The starting design was a 64-residue minibinder with two helices, and it sat against its target, N-methyltryptophan oxidase from Bacillaceae, mainly along the second. All structures and outcomes described here were computed, and binding was never measured.

Target sequence: MDADVAVIGVGTMGSMVMWQLAKRGASVIGFEQFGIGHDRSAAGGESRLFRTAGYAPLKNTNSLFVPILLESYNLWRELEKETGEDLLTINGGLMIGNPNEDFVGNILTAINEFQLDHKIFEGESAKRRFPQHRLLDGEVMVLDKLAGYIRPELSVVTASRRAEELGAVIHRNTCVEEIEQENERVRIKANGKNYYVSKVVISAGPWTGKFLPNVKKSVITPKKIGMTWYPSKNISLFKPDRFPGFMRISNGINFFGVPTLEGSMVKVALNTLYGDIEDPDHVDKNIRMDELETINSAVKSFLPDLIPEPIRVSVHMDGYTDDNDSMVGEVPGMKNVFVISGFSGGGFKMAPAMGKIGADLIIDGKTNHNIEHLSPARF

Starting binder: SREDDKREIDRILDELEELREELEELEDSDDDDNDDEIQRLRRRIRELESELADLLMRMARENR

Co-folded model of the target and the binder:
């Protein structure tokens, strides 16, 4: 046996699974076709929002994620303590919209169910406290006090390095060609060489479908995510201590933003997709100017101190499932093969918790989290 | 107990509010002499946030 466990794809989820398995003393090897922290996956783009109440606010599964995200908070802090890195900043987070609509309504339901630390601003108090945002009539701002942002590239590098310090081995620039069950072991062919392990975790993001049984390959579709950054006439309004990250649905536009981190531009981007990706190995990194009209119009309408012409645009991708919930668990028909993928653009904030869930499933055969809605068998 | 946990959550929320207000005042003062106290408050806030997350998670599991 080359290891107890192999992790295929050492990105957002894979780096956290490796960290958690290595902490528990498992012999772990990882395969990453590129470099650690590469920009071809969901882990790019400088920042990710962290929050506990609004992971899936337009779906009836929203509240099921709150306990997972609460554990993720503690695991983010545990990774920071183990490594000395500064990964998670809790500076608050805003959810902006009409409380009579599902986005804000479902967030308030989760906040009340789980007694989450929050404050609601409306009218003149909202304008005074968060003057960067132009509110429509009837809108409120829900401040989540246990929300903030995460450094995604640094996080993947940090978790991967920590796993290696704990004894894990990472094969960089190594593309996995095949996975095959062989009675009491699993064979992995990578760069022409065979490796033998007891169990496998597939965390290959948009590439995950190639490792699944044929009936499951269409369940995960690579999709194009666009991120945009805007300059300001007064950038100090958008520093982390004055401008919490936000999510907003107004006039049918679903978008989000993060405070300025480098001091010259502010990330404000659509939560909606910029199209499908036919082949994750051949991604068009361009977004046409007409495709930016929606987000530029939202910036012009709702964030008037930003200049509504972006100075940075980046393209990323993730694997999307048919119901936009992830796949977490043993793959049906593939004994000792697990999948942790399909996070549909939104999984980064819970990556440490998913890493722990994955390690618990592999080592203990169970998790104490409710993940039935994430079962690969649901498809 | 569940009732004990609820009381502890309320206590933590009250303390967090006080500490966050104190931190904001020190940060707004723009006084470098406050750096040690700011760091102490940030550490205390992180400790309470972690305790809060644990209690909320435990209560959520017991209710589910």
């Amino acid at each position: 046996m080359d290891a107890d466990v192999a992790v295929i794809g050492v990105g957002t989820m894979g780096s956290m699974v490796m960290w958690q398995l290595a902490k528990r003393g498992a012999s772990v090897i990882g395969f990453e076709q590129f470099g650690i922290g590469h920009d071809r996956s969901a882990a790019g783009g400088e920042s990710r929002l962290f929050r506990t109440a609004g992971y899936a606010p337009l779906k009836n599964t929203n509240s099921l994620f709150v306990p997972i995200l609460l554990e993720s908070y503690n695991l983010w802090r545990e990774l920071e303590k183990e490594t000395g890195e500064d990964l998670l900043t809790i500076n608050g987070g805003l959810m902006i919209g009409n409380p009579n609509e599902d986005f804000v309504g479902n967030i308030l339901t989760a906040i009340n169910e789980f007694q989450l630390d929050h404050k609601i601003f409306e009218g003149e108090s909202a304008k005074r406290r968060f003057p960067q945002h132009r509110l429509l009539d009837g809108e409120v701002m829900v401040l989540d006090k246990l929300a903030g942002y995460i450094r995604p590239e640094l996080s993947v590098v940090t978790a991967s390095r920590r796993a290696e310090e704990l004894g894990a081995v990472i094969h960089r620039n190594t593309c996995v060609e095949e996975i095959e069950q062989e009675n009491e072991r699993v064979r992995i062919k990578a760069n022409g060489k065979n490796y033998y392990v007891s169990k496998v975790v597939i965390s290959a993001g948009p590439w995950t479908g190639k490792f699944l049984p044929n009936v499951k390959k269409s369940v995960i579709t690579p999709k194009k995510i666009g991120m945009t950054w805007y300059p300001s006439k007064n950038i100090s309004l958008f520093k982390p201590d004055r401008f919490p990250g936000f999510m907003r649905i107004s006039n049918g536009i679903n978008f989000f933003g993060v405070p300025t981190l480098e001091g010259s531009m502010v990330k404000v981007a659509l939560n909606t997709l910029y199209g499908d990706i036919e082949d994750p190995d051949h991604v068009d990194k361009n977004i046409r100017m007409d495709e930016l009209e929606t987000i530029n119009s939202a910036v012009k309408s709702f964030l008037p101190d930003l200049i509504p012409e972006p100075i940075r645009v980046s393209v990323h991708m993730d694997g999307y499932t048919d119901d936009n919930d992830s796949m977490v668990g043993e793959v049906p028909g593939m004994k000792n093969v697990f999948v942790i993928s399909g996070f549909s653009g939104g999984g980064f904030k819970m990556a440490p918790a998913m890493g722990k869930i994955g390690a618990d499933l592999i080592i203990d055969g169970k998790t104490n989290h409710n993940i039935e809605h994430l079962s690969p068998a649901r498809f | 107990s569940r009732e004990d946990d609820k009381r502890e959550i309320d206590r933590i929320l009250d303390e967090l509010e006080e500490l966050r207000e104190e931190l904001e005042e020190l940060e707004d003062s723009d006084d470098d002499d406050n750096d040690d106290e700011i760091q102490r408050l940030r550490r205390r806030i992180r400790e309470l946030e972690s305790e809060l997350a644990d209690l909320l998670m435990r209560m959520a599991r017991e209710n589910r």

On the binder's second helix, Ala53, Leu56 and Met57 gathered around target Leu70, while Glu49, Ser50 and Asp54 hydrogen-bonded to target Tyr73 or Asn74. From the first helix, Leu13 rested on target Asp117 and Arg20 formed a salt bridge with it. Each step applied replacements to the running best, initially this design.

The first step combined Arg46→Lys with Glu49→Ser, and predicted affinity fell sharply. Binder Arg46 had lain against target Arg77 and paired with target Glu80, while Glu49 had engaged target Tyr73 and Leu146. The variant could not be placed reliably, so its contacts were unknown, although serine was probably too short to stand in for glutamate. The starting design was retained.

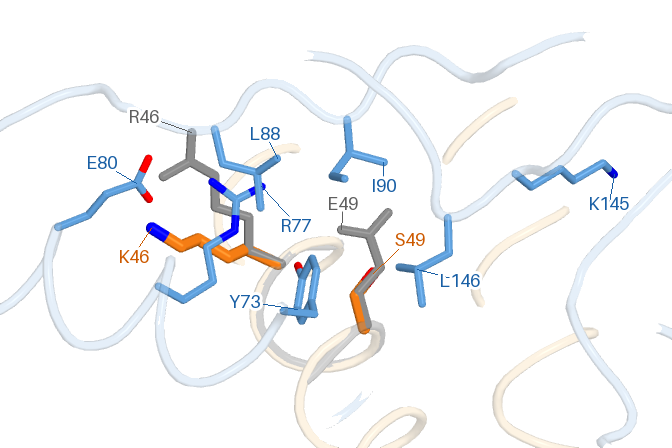
Arg46→Lys and Glu49→Ser superimposed on the earlier pose, with old side chains gray, new ones orange and target residues, including Tyr73, Arg77 and Glu80, blue. The close-ups each come from a single predicted structure, whose polar contacts are dashed; a bond that most other predictions lack is treated as absent in the text.

Pairing Arg46→Lys with Ser50→Thr left predicted binding about the same. Lysine stayed against target Arg77 but lost the salt bridge to Glu80, and threonine only brushed target Asn74, to which serine had hydrogen-bonded. Neither replacement was kept, but the tolerance of lysine here suggested that Glu49→Ser had been the greater problem before.

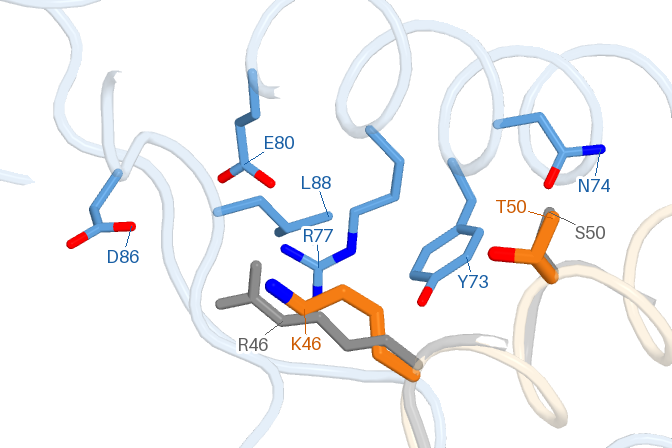
Arg46→Lys and Ser50→Thr beside target Tyr73, Asn74, Arg77 and Glu80.

Leu56→Pro with Arg61→Gln was predicted to weaken binding greatly. Binder Leu56 had rested on target Leu70, whereas Arg61 had merely grazed target Asn368 and His369. No dependable pose emerged, and the pair was discarded. Proline, which cannot donate a backbone hydrogen bond, may have disrupted the second helix.

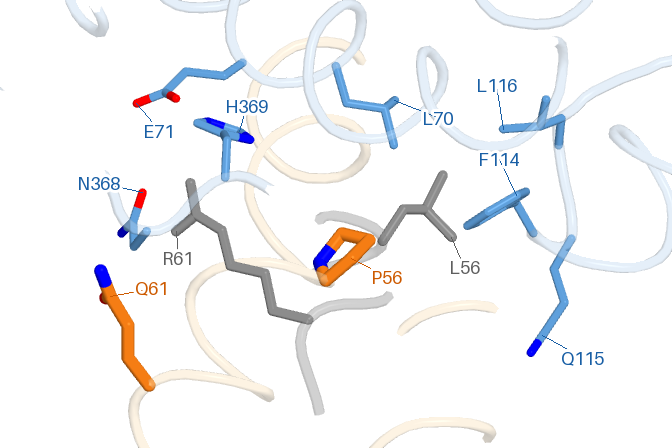
Leu56→Pro and Arg61→Gln superimposed on the earlier pose, near target Leu70, Phe114, Asn368 and His369.

With Glu17→Asp and Ser50→Asp, predicted affinity rose. Binder Glu17 had made no lasting contact, but the shorter Asp17 formed a salt bridge with target Lys145, despite lying near the similarly charged target Asp117. Position 50 moved its hydrogen bond from target Asn74 to Tyr73, a ring that also gained binder Ala53 and lost binder Glu49. Either replacement could have been responsible, and both entered the running best.

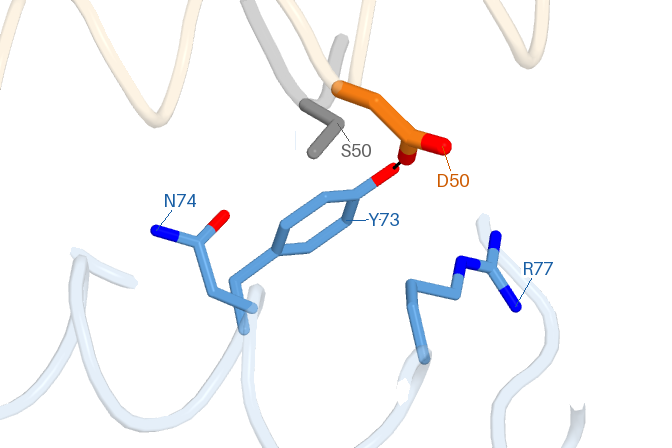
Ser50→Asp beside target Tyr73, Asn74 and Arg77.

The next step introduced Asp54→Asn and Ala60→Lys, and predicted binding was much weaker. Binder Asp54 had hydrogen-bonded to target Asn74, and Ala60 had sat against target Pro67 and Phe114. A long, charged lysine may not have fitted that nonpolar spot, but without a trustworthy pose this could not be separated from the loss of charge at 54. Both were dropped.

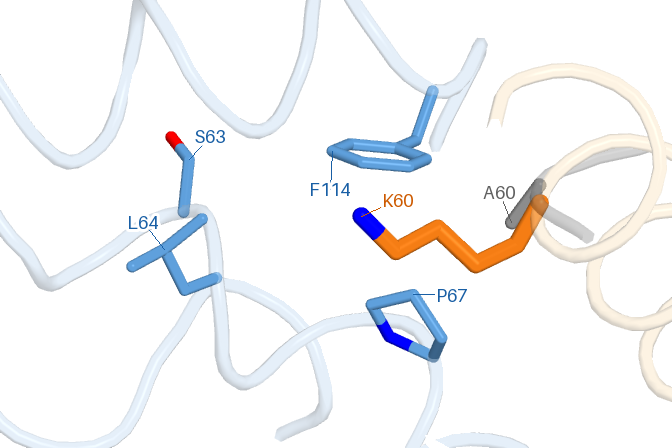
Ala60→Lys superimposed on the earlier pose, near target Pro67 and Phe114.

Arg46→Ala together with Ala53→Glu made predicted affinity fall steeply, and the running best stood. The variant's placement was uncertain. Alanine could not have preserved arginine's salt bridge to target Glu80, and glutamate would have brought a charge to where binder Ala53 met target Tyr73, so either was a plausible cause.

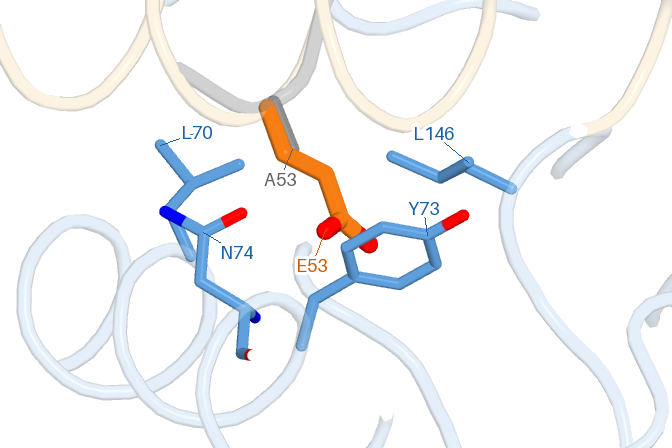
Ala53→Glu superimposed on the earlier pose, among target Leu70, Tyr73, Asn74 and Leu146.

Ala53→Val, made alone, was predicted to strengthen binding. Alanine had touched target Tyr73, whereas valine reached both Tyr73 and Leu70, and neighbouring binder Leu52 came to rest on target Leu146. The gain belonged to this replacement, probably because the added methyl groups filled a hydrophobic space more completely. Valine was carried forward.

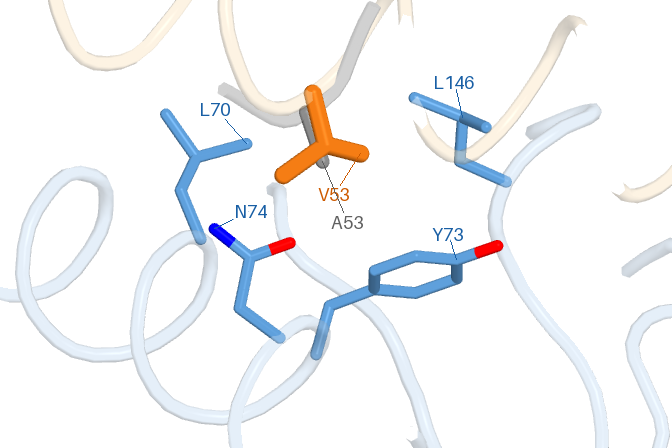
Ala53→Val among target Leu70, Tyr73, Asn74 and Leu146.

After Ile9→Leu and Met57→Ile, predicted binding was stronger, and the variant became the running best. Binder Leu9 settled against target Gln115, which isoleucine had only skimmed, while binder Leu56 lost its contact there. Ile57 kept methionine's packing against target Leu70 but not Glu71. A better fit at 9 or a less flexible side chain at 57 might have helped; the step did not distinguish them.

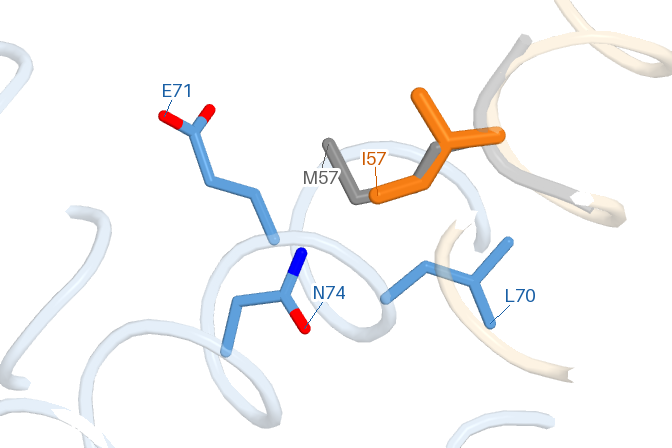
Met57→Ile beside target Leu70, Glu71 and Asn74.

Glu27→Ile and Glu49→Gln made little difference to predicted affinity and were not adopted. Isoleucine exchanged a like-charge approach to target Asp241 for packing, and binder Arg42 gained a salt bridge to that residue, without evident net benefit. Glutamine lay against target Ile90 and Leu146 just as glutamate had, suggesting that reach mattered more than charge at position 49.

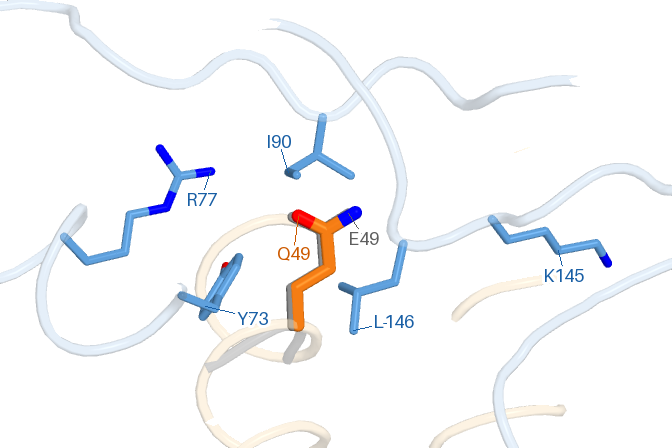
Glu49→Gln near target Tyr73, Ile90 and Leu146.

When Glu24→Pro was combined with Leu52→Tyr, predicted affinity fell. Binder Leu52 had been in marginal contact with target Asp117, whereas tyrosine lay against Asp117 and Leu146 and hydrogen-bonded to the target backbone at Gln115 and Asp117. Position 24 lost its faint contact with target Arg129, and binder Glu27 no longer approached target Asp241. These contacts did not explain the decline, which may have reflected proline distorting the first helix. The pair was set aside.

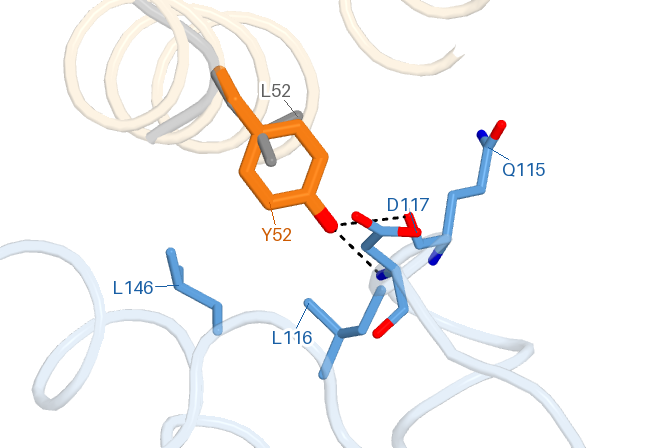
Leu52→Tyr beside target Gln115, Leu116, Asp117 and Leu146.

The step to Lys6→Glu and Leu56→His left predicted binding essentially unchanged. Either residue at binder position 6 scarcely reached target Gln115. Histidine preserved leucine's contact with target Leu70, adding packing against Leu116 and a hydrogen bond to the Phe114 backbone. The cost of burying a more polar side chain perhaps offset these additions, and neither replacement was kept.

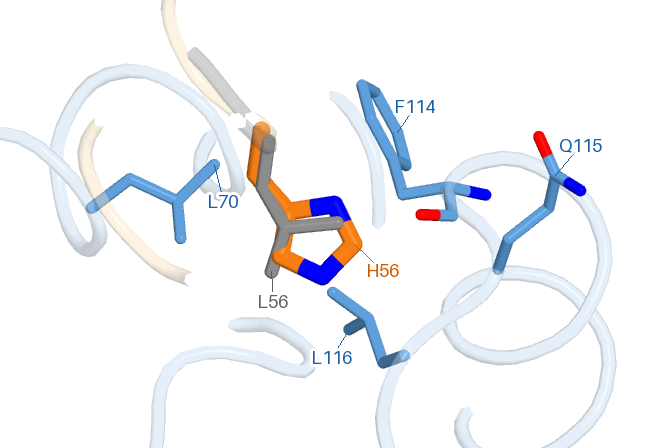
Leu56→His among target Leu70, Phe114, Gln115 and Leu116.

With Leu13→Ile and Ile57→Leu, predicted affinity held roughly level, so the running best remained. Binder position 13 still rested on target Asp117. Leu57 extended the packing from target Leu70 to Pro67 and Glu71, and binder Arg61 gained a salt bridge to Glu71. The broader contact brought no clear advantage, and both positions appeared to accept either isomer.

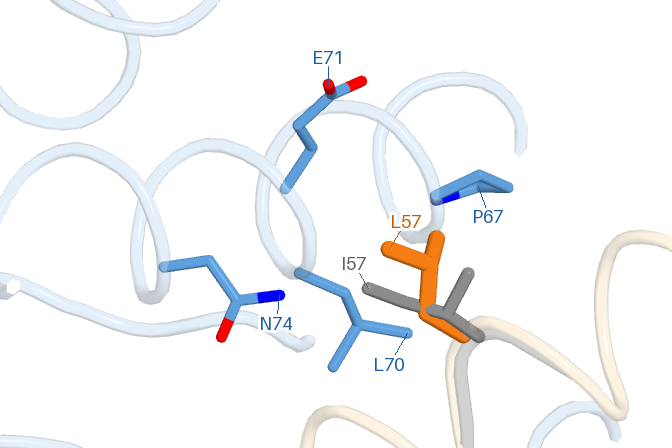
Ile57→Leu beside target Pro67, Leu70, Glu71 and Asn74.

Glu49→Trp and Asp50→Ile were predicted to weaken binding severely, and were rejected. Glutamate had lain against target Ile90 and Leu146, and aspartate had hydrogen-bonded to target Tyr73. No credible pose was obtained, but tryptophan may have been too bulky, and isoleucine's side chain could not have supplied that hydrogen bond.

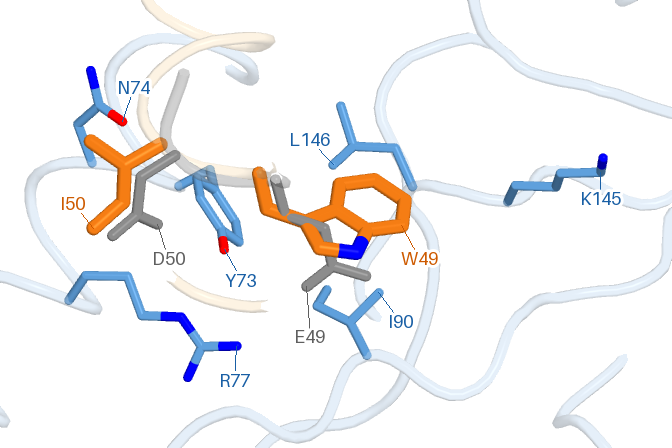
Glu49→Trp and Asp50→Ile near target Tyr73, Asn74, Ile90 and Leu146.

Lys6→Glu on its own produced no appreciable change in predicted binding and was not retained. Lysine had grazed target Gln115, and glutamate made no persistent contact, consistent with a peripheral position where even reversing the charge mattered little.

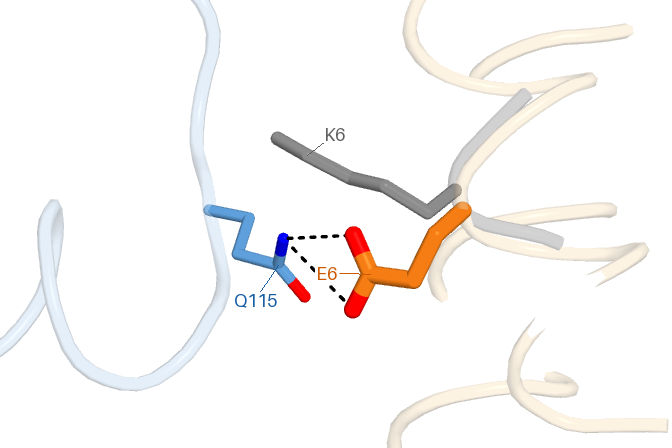
Lys6→Glu near target Gln115.

The best design overall carried Ile9→Leu, Glu17→Asp, Ser50→Asp, Ala53→Val and Met57→Ile. Its predicted binding was far stronger than that of the starting design, and its interface was modelled with confidence.

Final binder: SREDDKRELDRILDELDELREELEELEDSDDDDNDDEIQRLRRRIRELEDELVDLLIRMARENR

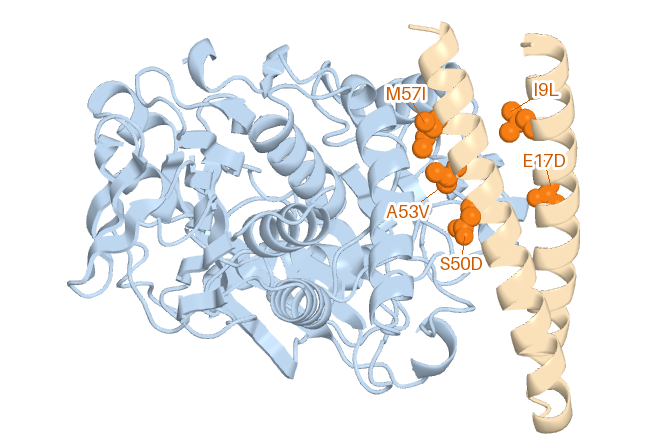
The whole final complex, with the target pale blue, the binder pale orange and side chains that differ from the start as orange spheres.

The predictions favored a binder that covered target Leu70, Tyr73 and Leu146 with moderately sized nonpolar side chains. Binder Val53, the only replacement shown to help on its own, sat at the centre of this patch, with Leu56 and Ile57 on target Leu70 and the small Ala60 on target Phe114. Histidine at 56 and leucine at 57 were tolerated. Alongside, the favored design used Asp50 and Asp54 to hydrogen-bond to target Tyr73 and Asn74, and a long basic residue at 46 near target Arg77 and Glu80. Glutamate or glutamine served at 49, against target Ile90 and Leu146. On the first helix, aliphatic residues at 9 and 13 met target Gln115 and Asp117, while Asp17 and Arg20 complemented the charges of target Lys145 and Asp117.

The predictions disfavored variants with proline in either helix, long charged side chains at 53 or 60, or serine or tryptophan at 49, as well as those that removed the charge at 46, 50 or 54. Each of those cautions was inferred from paired replacements. Added contacts did not reliably raise predicted affinity, and the better guide appeared to be intact helices presenting a close-fitting hydrophobic centre with matched polar groups around it.